# Reshaping a minibinder against a TIGR03086 family protein

The starting design is a 68-residue minibinder that rests an opening loop and three helices against its target, a TIGR03086 family protein from Streptosporangium.

Target sequence: MDVHSVAAMEFHELMREAAQGAVTVVEGVKPDSLGDPTPCDDWNVGALIEHLVTWAGHGSELAARKEPFDGTPYQADVAEQLERTAAAWGETGALEGTSYMAMAEMPSLVVAKLYLTELVVHGWDLARATGQEPVVSEELAAATLEAVTMTAEQGRAYGILGPEVTVPASASTLDRALAMSGRDPYPS

Starting binder: MYFSFGSIYYFSPEQKEKLKKNALKFFEKNLDNFNELDYIFLKFFYSVFKKFDPEFAEKLKKILEKAK

The binder's loop pairs with the backbone of target Ile160, and its first helix lies against target Trp43, His51 and Trp55. Its second and third helices surround target Tyr158, with the third extending to target Met101 and Met106. All structures and binding outcomes here are computed predictions, with no experimental measurement behind them.

Each trial is compared with the baseline, the best design so far. Replacements always refer to binder residues.

## 1. What does Y2Q+F3K do?

The modelled interaction stays about the same. Both loop positions give up backbone hydrogen bonds to target Ile160 and now only graze the surface, suggesting that this pairing is dispensable here. The starting design remains the baseline.

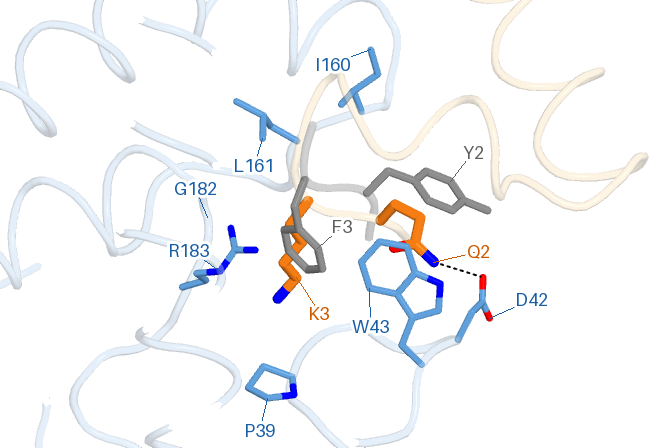
Y2Q+F3K, with old side chains gray and new ones orange, near target Asp42, Ile160 and Arg183 in blue. The close-ups each come from a single predicted structure, whose polar contacts are dashed; only those that persist from model to model count as bonds in the text.

## 2. How does L19Y+F45I fare?

The modelled interaction gets weaker. Binder Tyr19 in helix 2 and Ile45 in helix 3 still meet target Tyr158, but binder Asn22 loses its hydrogen bond to that residue's backbone. Resizing these side chains may disturb the fit around the ring.

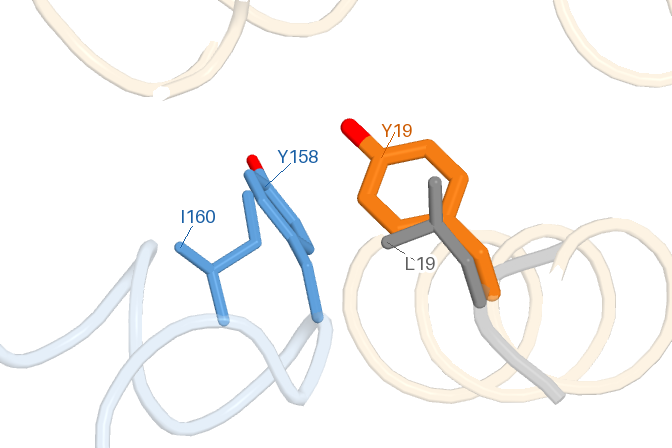
L19Y beside target Tyr158 and Ile160.

## 3. What follows from N22Y+F45I?

The modelled interaction becomes much weaker. Binder Tyr22 lies against target Tyr158 without the backbone hydrogen bond that the compact asparagine supplies. Binder positions 45 and 5 also lose their packing there, so a loosened hold on this tyrosine is a plausible cause.

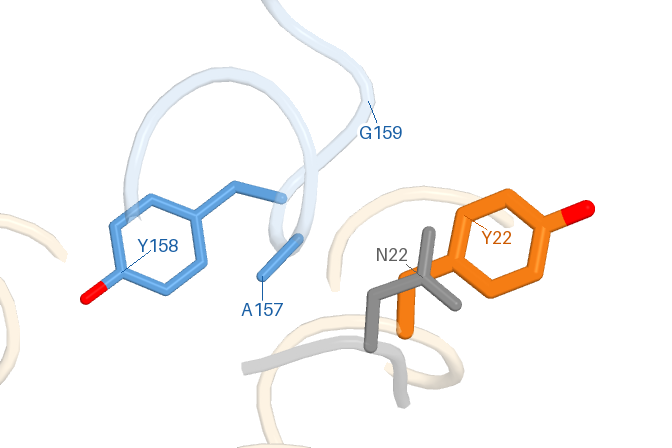
N22Y beside target Ala157, Tyr158 and Gly159.

## 4. What happens with Y2M+G6W+N35L+S47L?

Together they weaken the modelled interaction. In helix 1, binder Trp6 reaches target Trp55, Met101 and Tyr115, where glycine offers little. Binder Met2 trades target Ile160 for Pro39, Cys40 and Arg183, while both new leucines keep their predecessors' partners. Binder Asn22 loses its hydrogen bond, perhaps because the added bulk alters the fit.

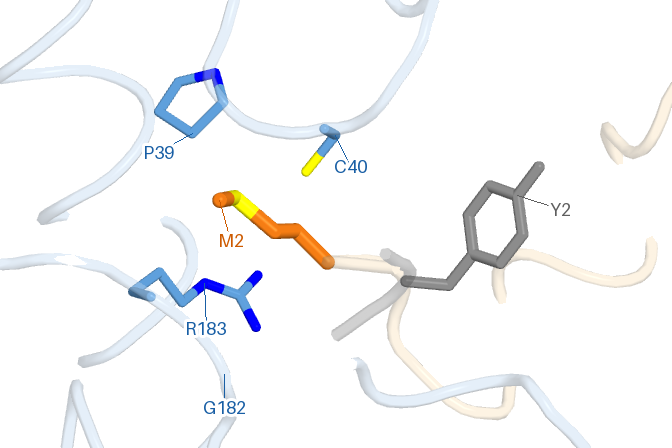
Y2M near target Pro39, Cys40 and Arg183, with the old binder overlaid on the new pose.

## 5. Does Y2Q+F3K+Y9D+L37I make a difference?

The modelled interaction is essentially unchanged. The loop exchanges its bonds to target Ile160 for hydrogen bonds to target Gly182 and Arg183 and a salt bridge to Asp42. Binder Asp9 loses target Ala102, while binder Ile37 adds target Gln154. Gains and losses may cancel.

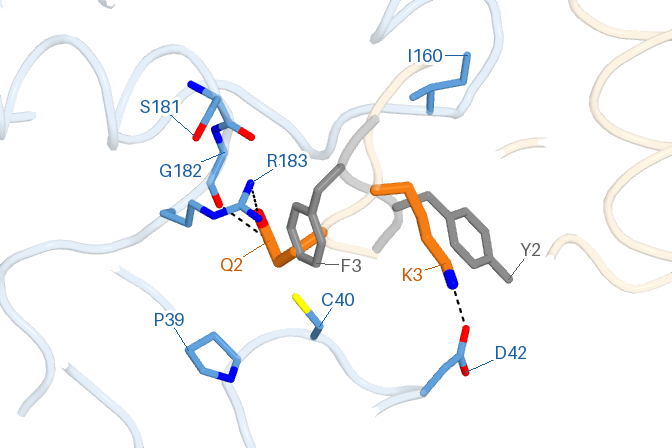
Y2Q+F3K near target Asp42, Ile160, Gly182 and Arg183.

## 6. What comes of S4R+I40F+F44Q+F45W?

A much weaker modelled interaction results. Binder Arg4 forms a salt bridge with target Asp42 in place of serine's hydrogen bond to target Glu118, and the pose shifts. In helix 3, binder Phe40 and Trp45 retain the old partners, but polar Gln44 loses target Ala104 and Met106, a patch that probably prefers a hydrophobic ring.

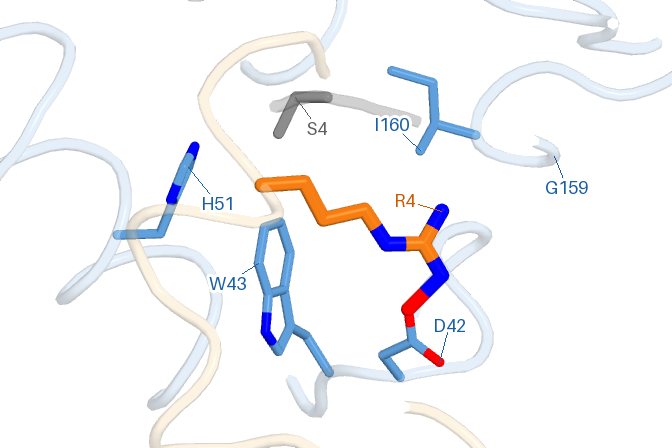
S4R near target Asp42 and Trp43, with the old binder overlaid on the new pose.

## 7. How does the interface respond to I40Y+F45D?

The modelled interaction weakens. Binder Tyr40 stays on target Met106 and Pro107, and binder Asp45 gains a hydrogen bond to target Tyr158. However, binder Phe41 loses contact with that tyrosine. A charge may be costly within this aromatic cluster.

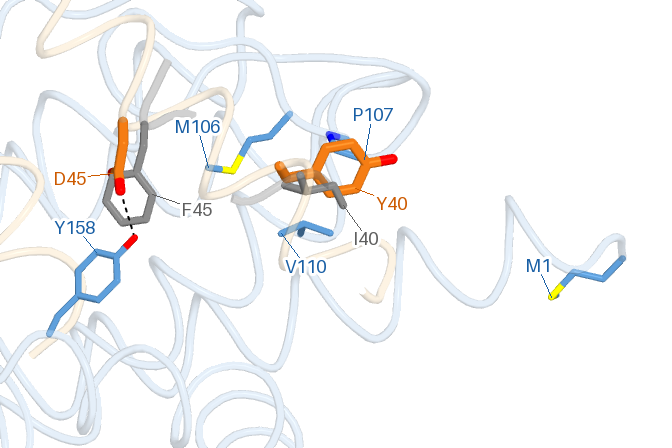
I40Y+F45D beside target Met106, Pro107 and Tyr158.

## 8. What is the effect of L19F+A23S?

This pair makes the modelled interaction weaker. In helix 2, binder Phe19 keeps leucine's contacts with target Tyr158 and Ile160, and binder Ser23, like alanine, only brushes the tyrosine. Binder Asn22 loses its hydrogen bond as in trial 2, so a ring at position 19 may crowd its neighbours.

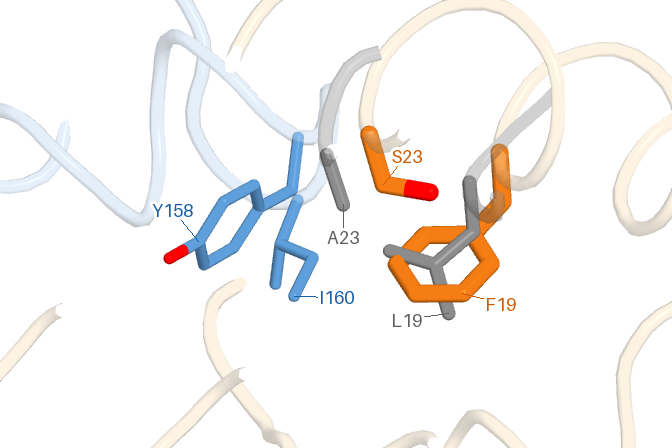
L19F+A23S beside target Tyr158 and Ile160.

## 9. Where does Y2V+F26I lead?

It leads to a weaker modelled interaction. Binder Val2 touches target Cys40 instead of pairing with Ile160, while binder Ile26 still covers target Ala157 and Tyr158. The cost may be indirect, since binder Phe5 loses its packing against target Tyr158 and Ile160.

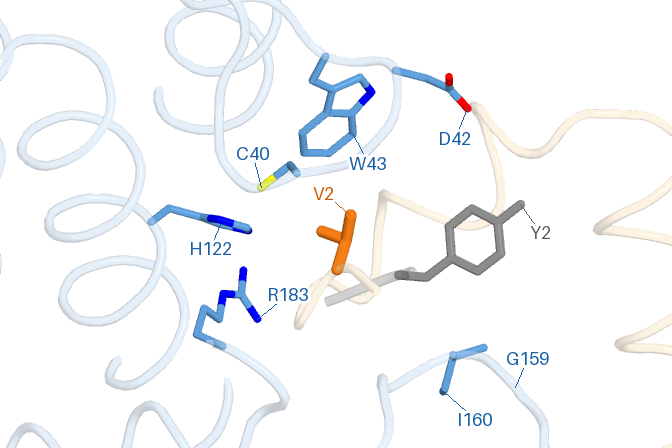
Y2V near target Cys40 and Ile160.

## 10. What about Y2F+Y10F+I40V+F45E?

The modelled interaction gets much weaker. The replacements remove two hydroxyls, shorten a side chain facing target Met106, and put a charge where binder Phe45 meets target Tyr158. The variant cannot be placed reliably, so there are no new contacts to explain the result.

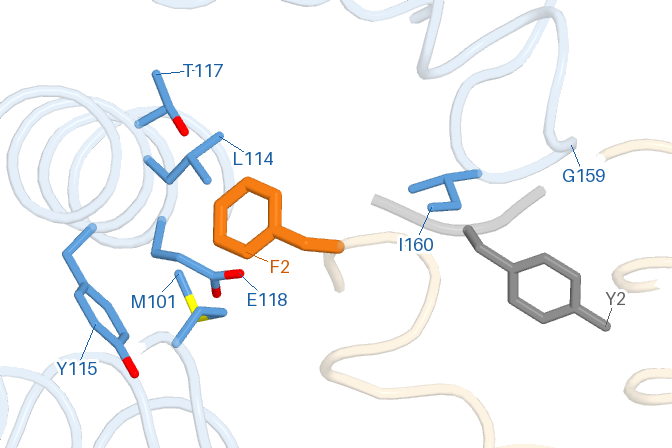
Y2F near target Glu118 and Ile160, with the variant overlaid on the earlier design's pose.

## 11. How does Y2F+S4A+L37V+F45D compare?

Its modelled interaction is weaker than the baseline's. Binder Phe2 and Ala4 lose hydrogen bonds to target Ile160 and Glu118, while binder Val37 stays on target Met150. Binder Asp45 again bonds to target Tyr158, but the pose moves and binder Asn22 lets go of that residue, which may contribute.

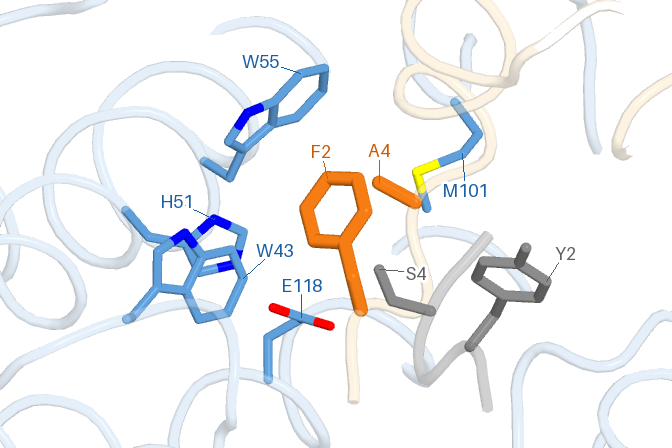
Y2F+S4A near target Trp55 and Glu118, with the old binder overlaid on the new pose.

## 12. What does F3Y+Y10R+L19F+F41L produce?

The modelled interaction comes out weaker. Binder Tyr3 adds a hydrogen bond to target Asp42, and binder position 19 keeps its partners. Binder Arg10, however, loses target His51 and Trp55, and the binder's smaller Leu41 loses target Met106 and Thr151. Reduced packing is a likely reason.

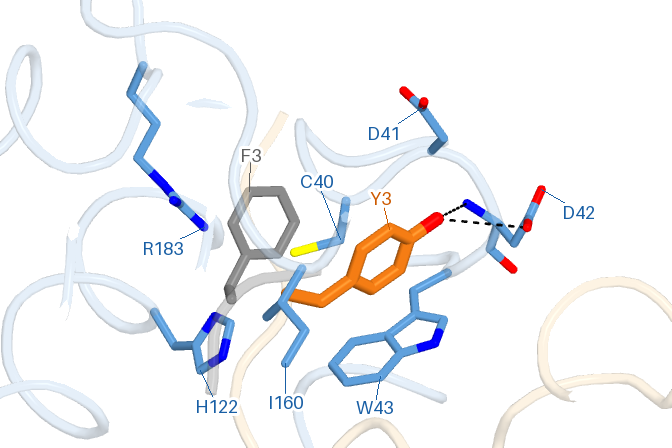
F3Y near target Asp42, Ile160 and Arg183.

## 13. What happens with G6V+L42I?

The modelled interaction gets stronger, and this design becomes the baseline. Binder Val6 settles against target Trp55 and Met101, which glycine hardly reaches, and binder Leu37 gains target Gln154. Binder position 42 has no lasting target contact before or after. Modest hydrophobic filling at position 6 probably helps, though neither replacement is tested alone.

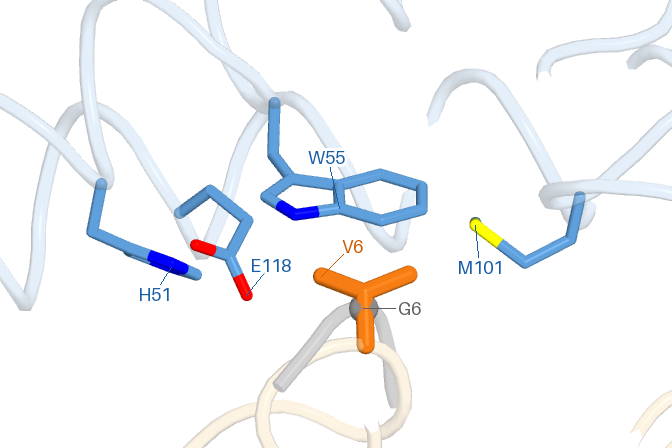
G6V among target His51, Trp55, Met101 and Glu118.

## 14. How does F5H+F45Y fare?

Against the new baseline, the modelled interaction is weaker. Binder His5 keeps target Leu114, Tyr158 and Ile160 but loses Thr151 and Gly155, while binder Tyr45 stays on target Tyr158. Both new rings are more polar, which may suit this largely hydrophobic site less well.

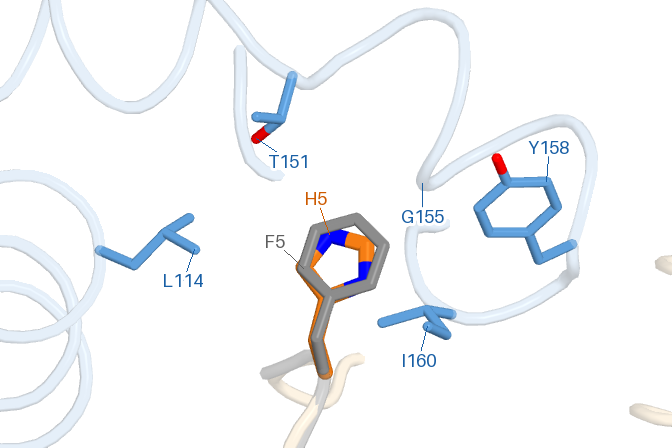
F5H among target Leu114, Thr151, Gly155, Tyr158 and Ile160.

## 15. What comes of F3Y+Y10E?

The pair strengthens the modelled interaction and joins the baseline. Binder Tyr3 trades phenylalanine's packing for a backbone bond with target Ile160. Binder Glu10 still rests on target Trp43 and His51 and adds hydrogen bonds to His51 and Trp55. Their ring NH groups can donate to a carboxylate, which may explain part of the gain.

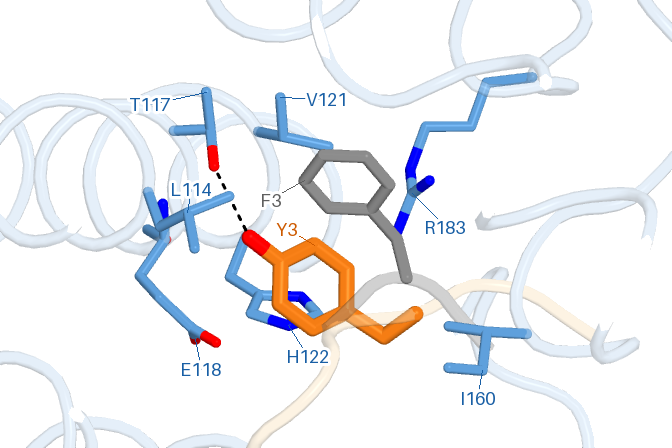
F3Y near target Thr117, Val121, Ile160 and Arg183.

## 16. What does Y3K+F26Y do?

The modelled interaction holds about level, so the baseline stays. Binder Lys3 keeps the backbone pairing and adds a salt bridge to target Asp42, while binder Tyr26 adds a hydrogen bond to target Gln154. These bonds may only repay the cost of displacing water.

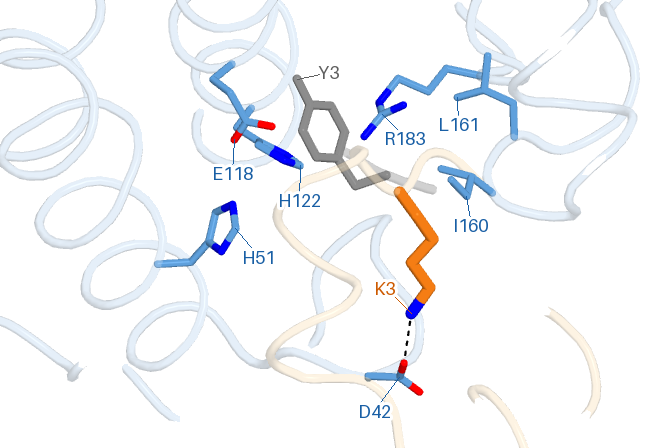
Y3K near target Asp42 and Ile160.

## 17. What follows from Y2N+S4G+A23L+F26Y?

The modelled interaction grows stronger, and all four replacements are kept. Binder Asn2 gives up packing on target Pro39 and Cys40 for hydrogen bonds to the backbone of target Ile160, Gly162 and Gly182. Binder Gly4 loses the bond to target Glu118 but may let the loop bend more freely. Binder Leu23 reaches target Tyr158 more fully than alanine, and binder Tyr26 bonds to target Gln154. No single replacement can take the credit.

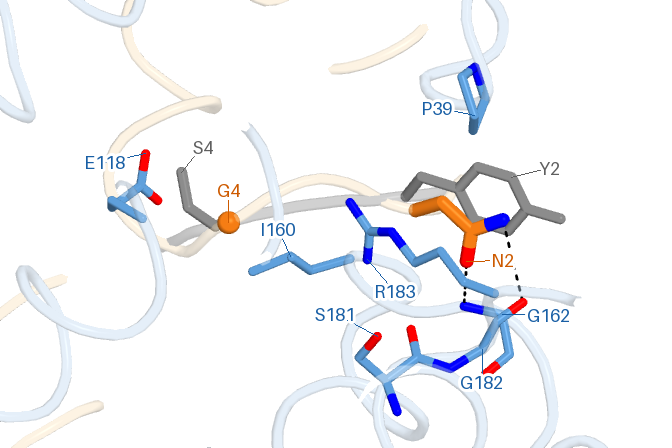
Y2N+S4G near target Glu118, Ile160, Gly162, Gly182 and Arg183.

## Which design ends up ahead?

The design from trial 17 is the best overall, with a much stronger modelled interaction than the start. It carries Y2N+F3Y+S4G+G6V+Y10E+A23L+F26Y+L42I.

Final binder: MNYGFVSIYEFSPEQKEKLKKNLLKYFEKNLDNFNELDYIFIKFFYSVFKKFDPEFAEKLKKILEKAK

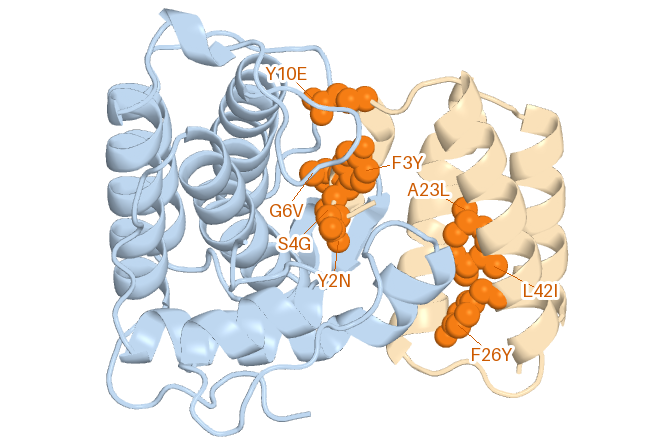
The final complex, with the target pale blue, the binder pale orange and side chains that differ from the start as orange spheres.

## What does this target want from a binder?

The predictions favor a hydrophobic collar around target Tyr158, built from binder Phe5, Leu19, Leu23, Tyr26, Phe27, Phe41 and Phe45, with Asn22 bonding to the target backbone. Binder Ile40 and Phe44 extend this nonpolar surface over target Met106.

In helix 1, they favor a compact hydrophobic residue at position 6 against target Trp55 and Met101, and a hydrogen bond acceptor such as glutamate at position 10 facing target His51 and Trp55. The opening loop is more tolerant, and the best predicted design uses binder Asn2 and Tyr3 to bond with the target backbone.

The predictions discourage replacing binder Phe45, placing rings at positions 19 or 22, shrinking Phe41, or making Phe5 or Phe44 polar. Each lesson is an inference from combined replacements. Extra bulk, hydrogen bonds and salt bridges do not reliably strengthen predicted binding, especially when the fit around target Tyr158 is disturbed.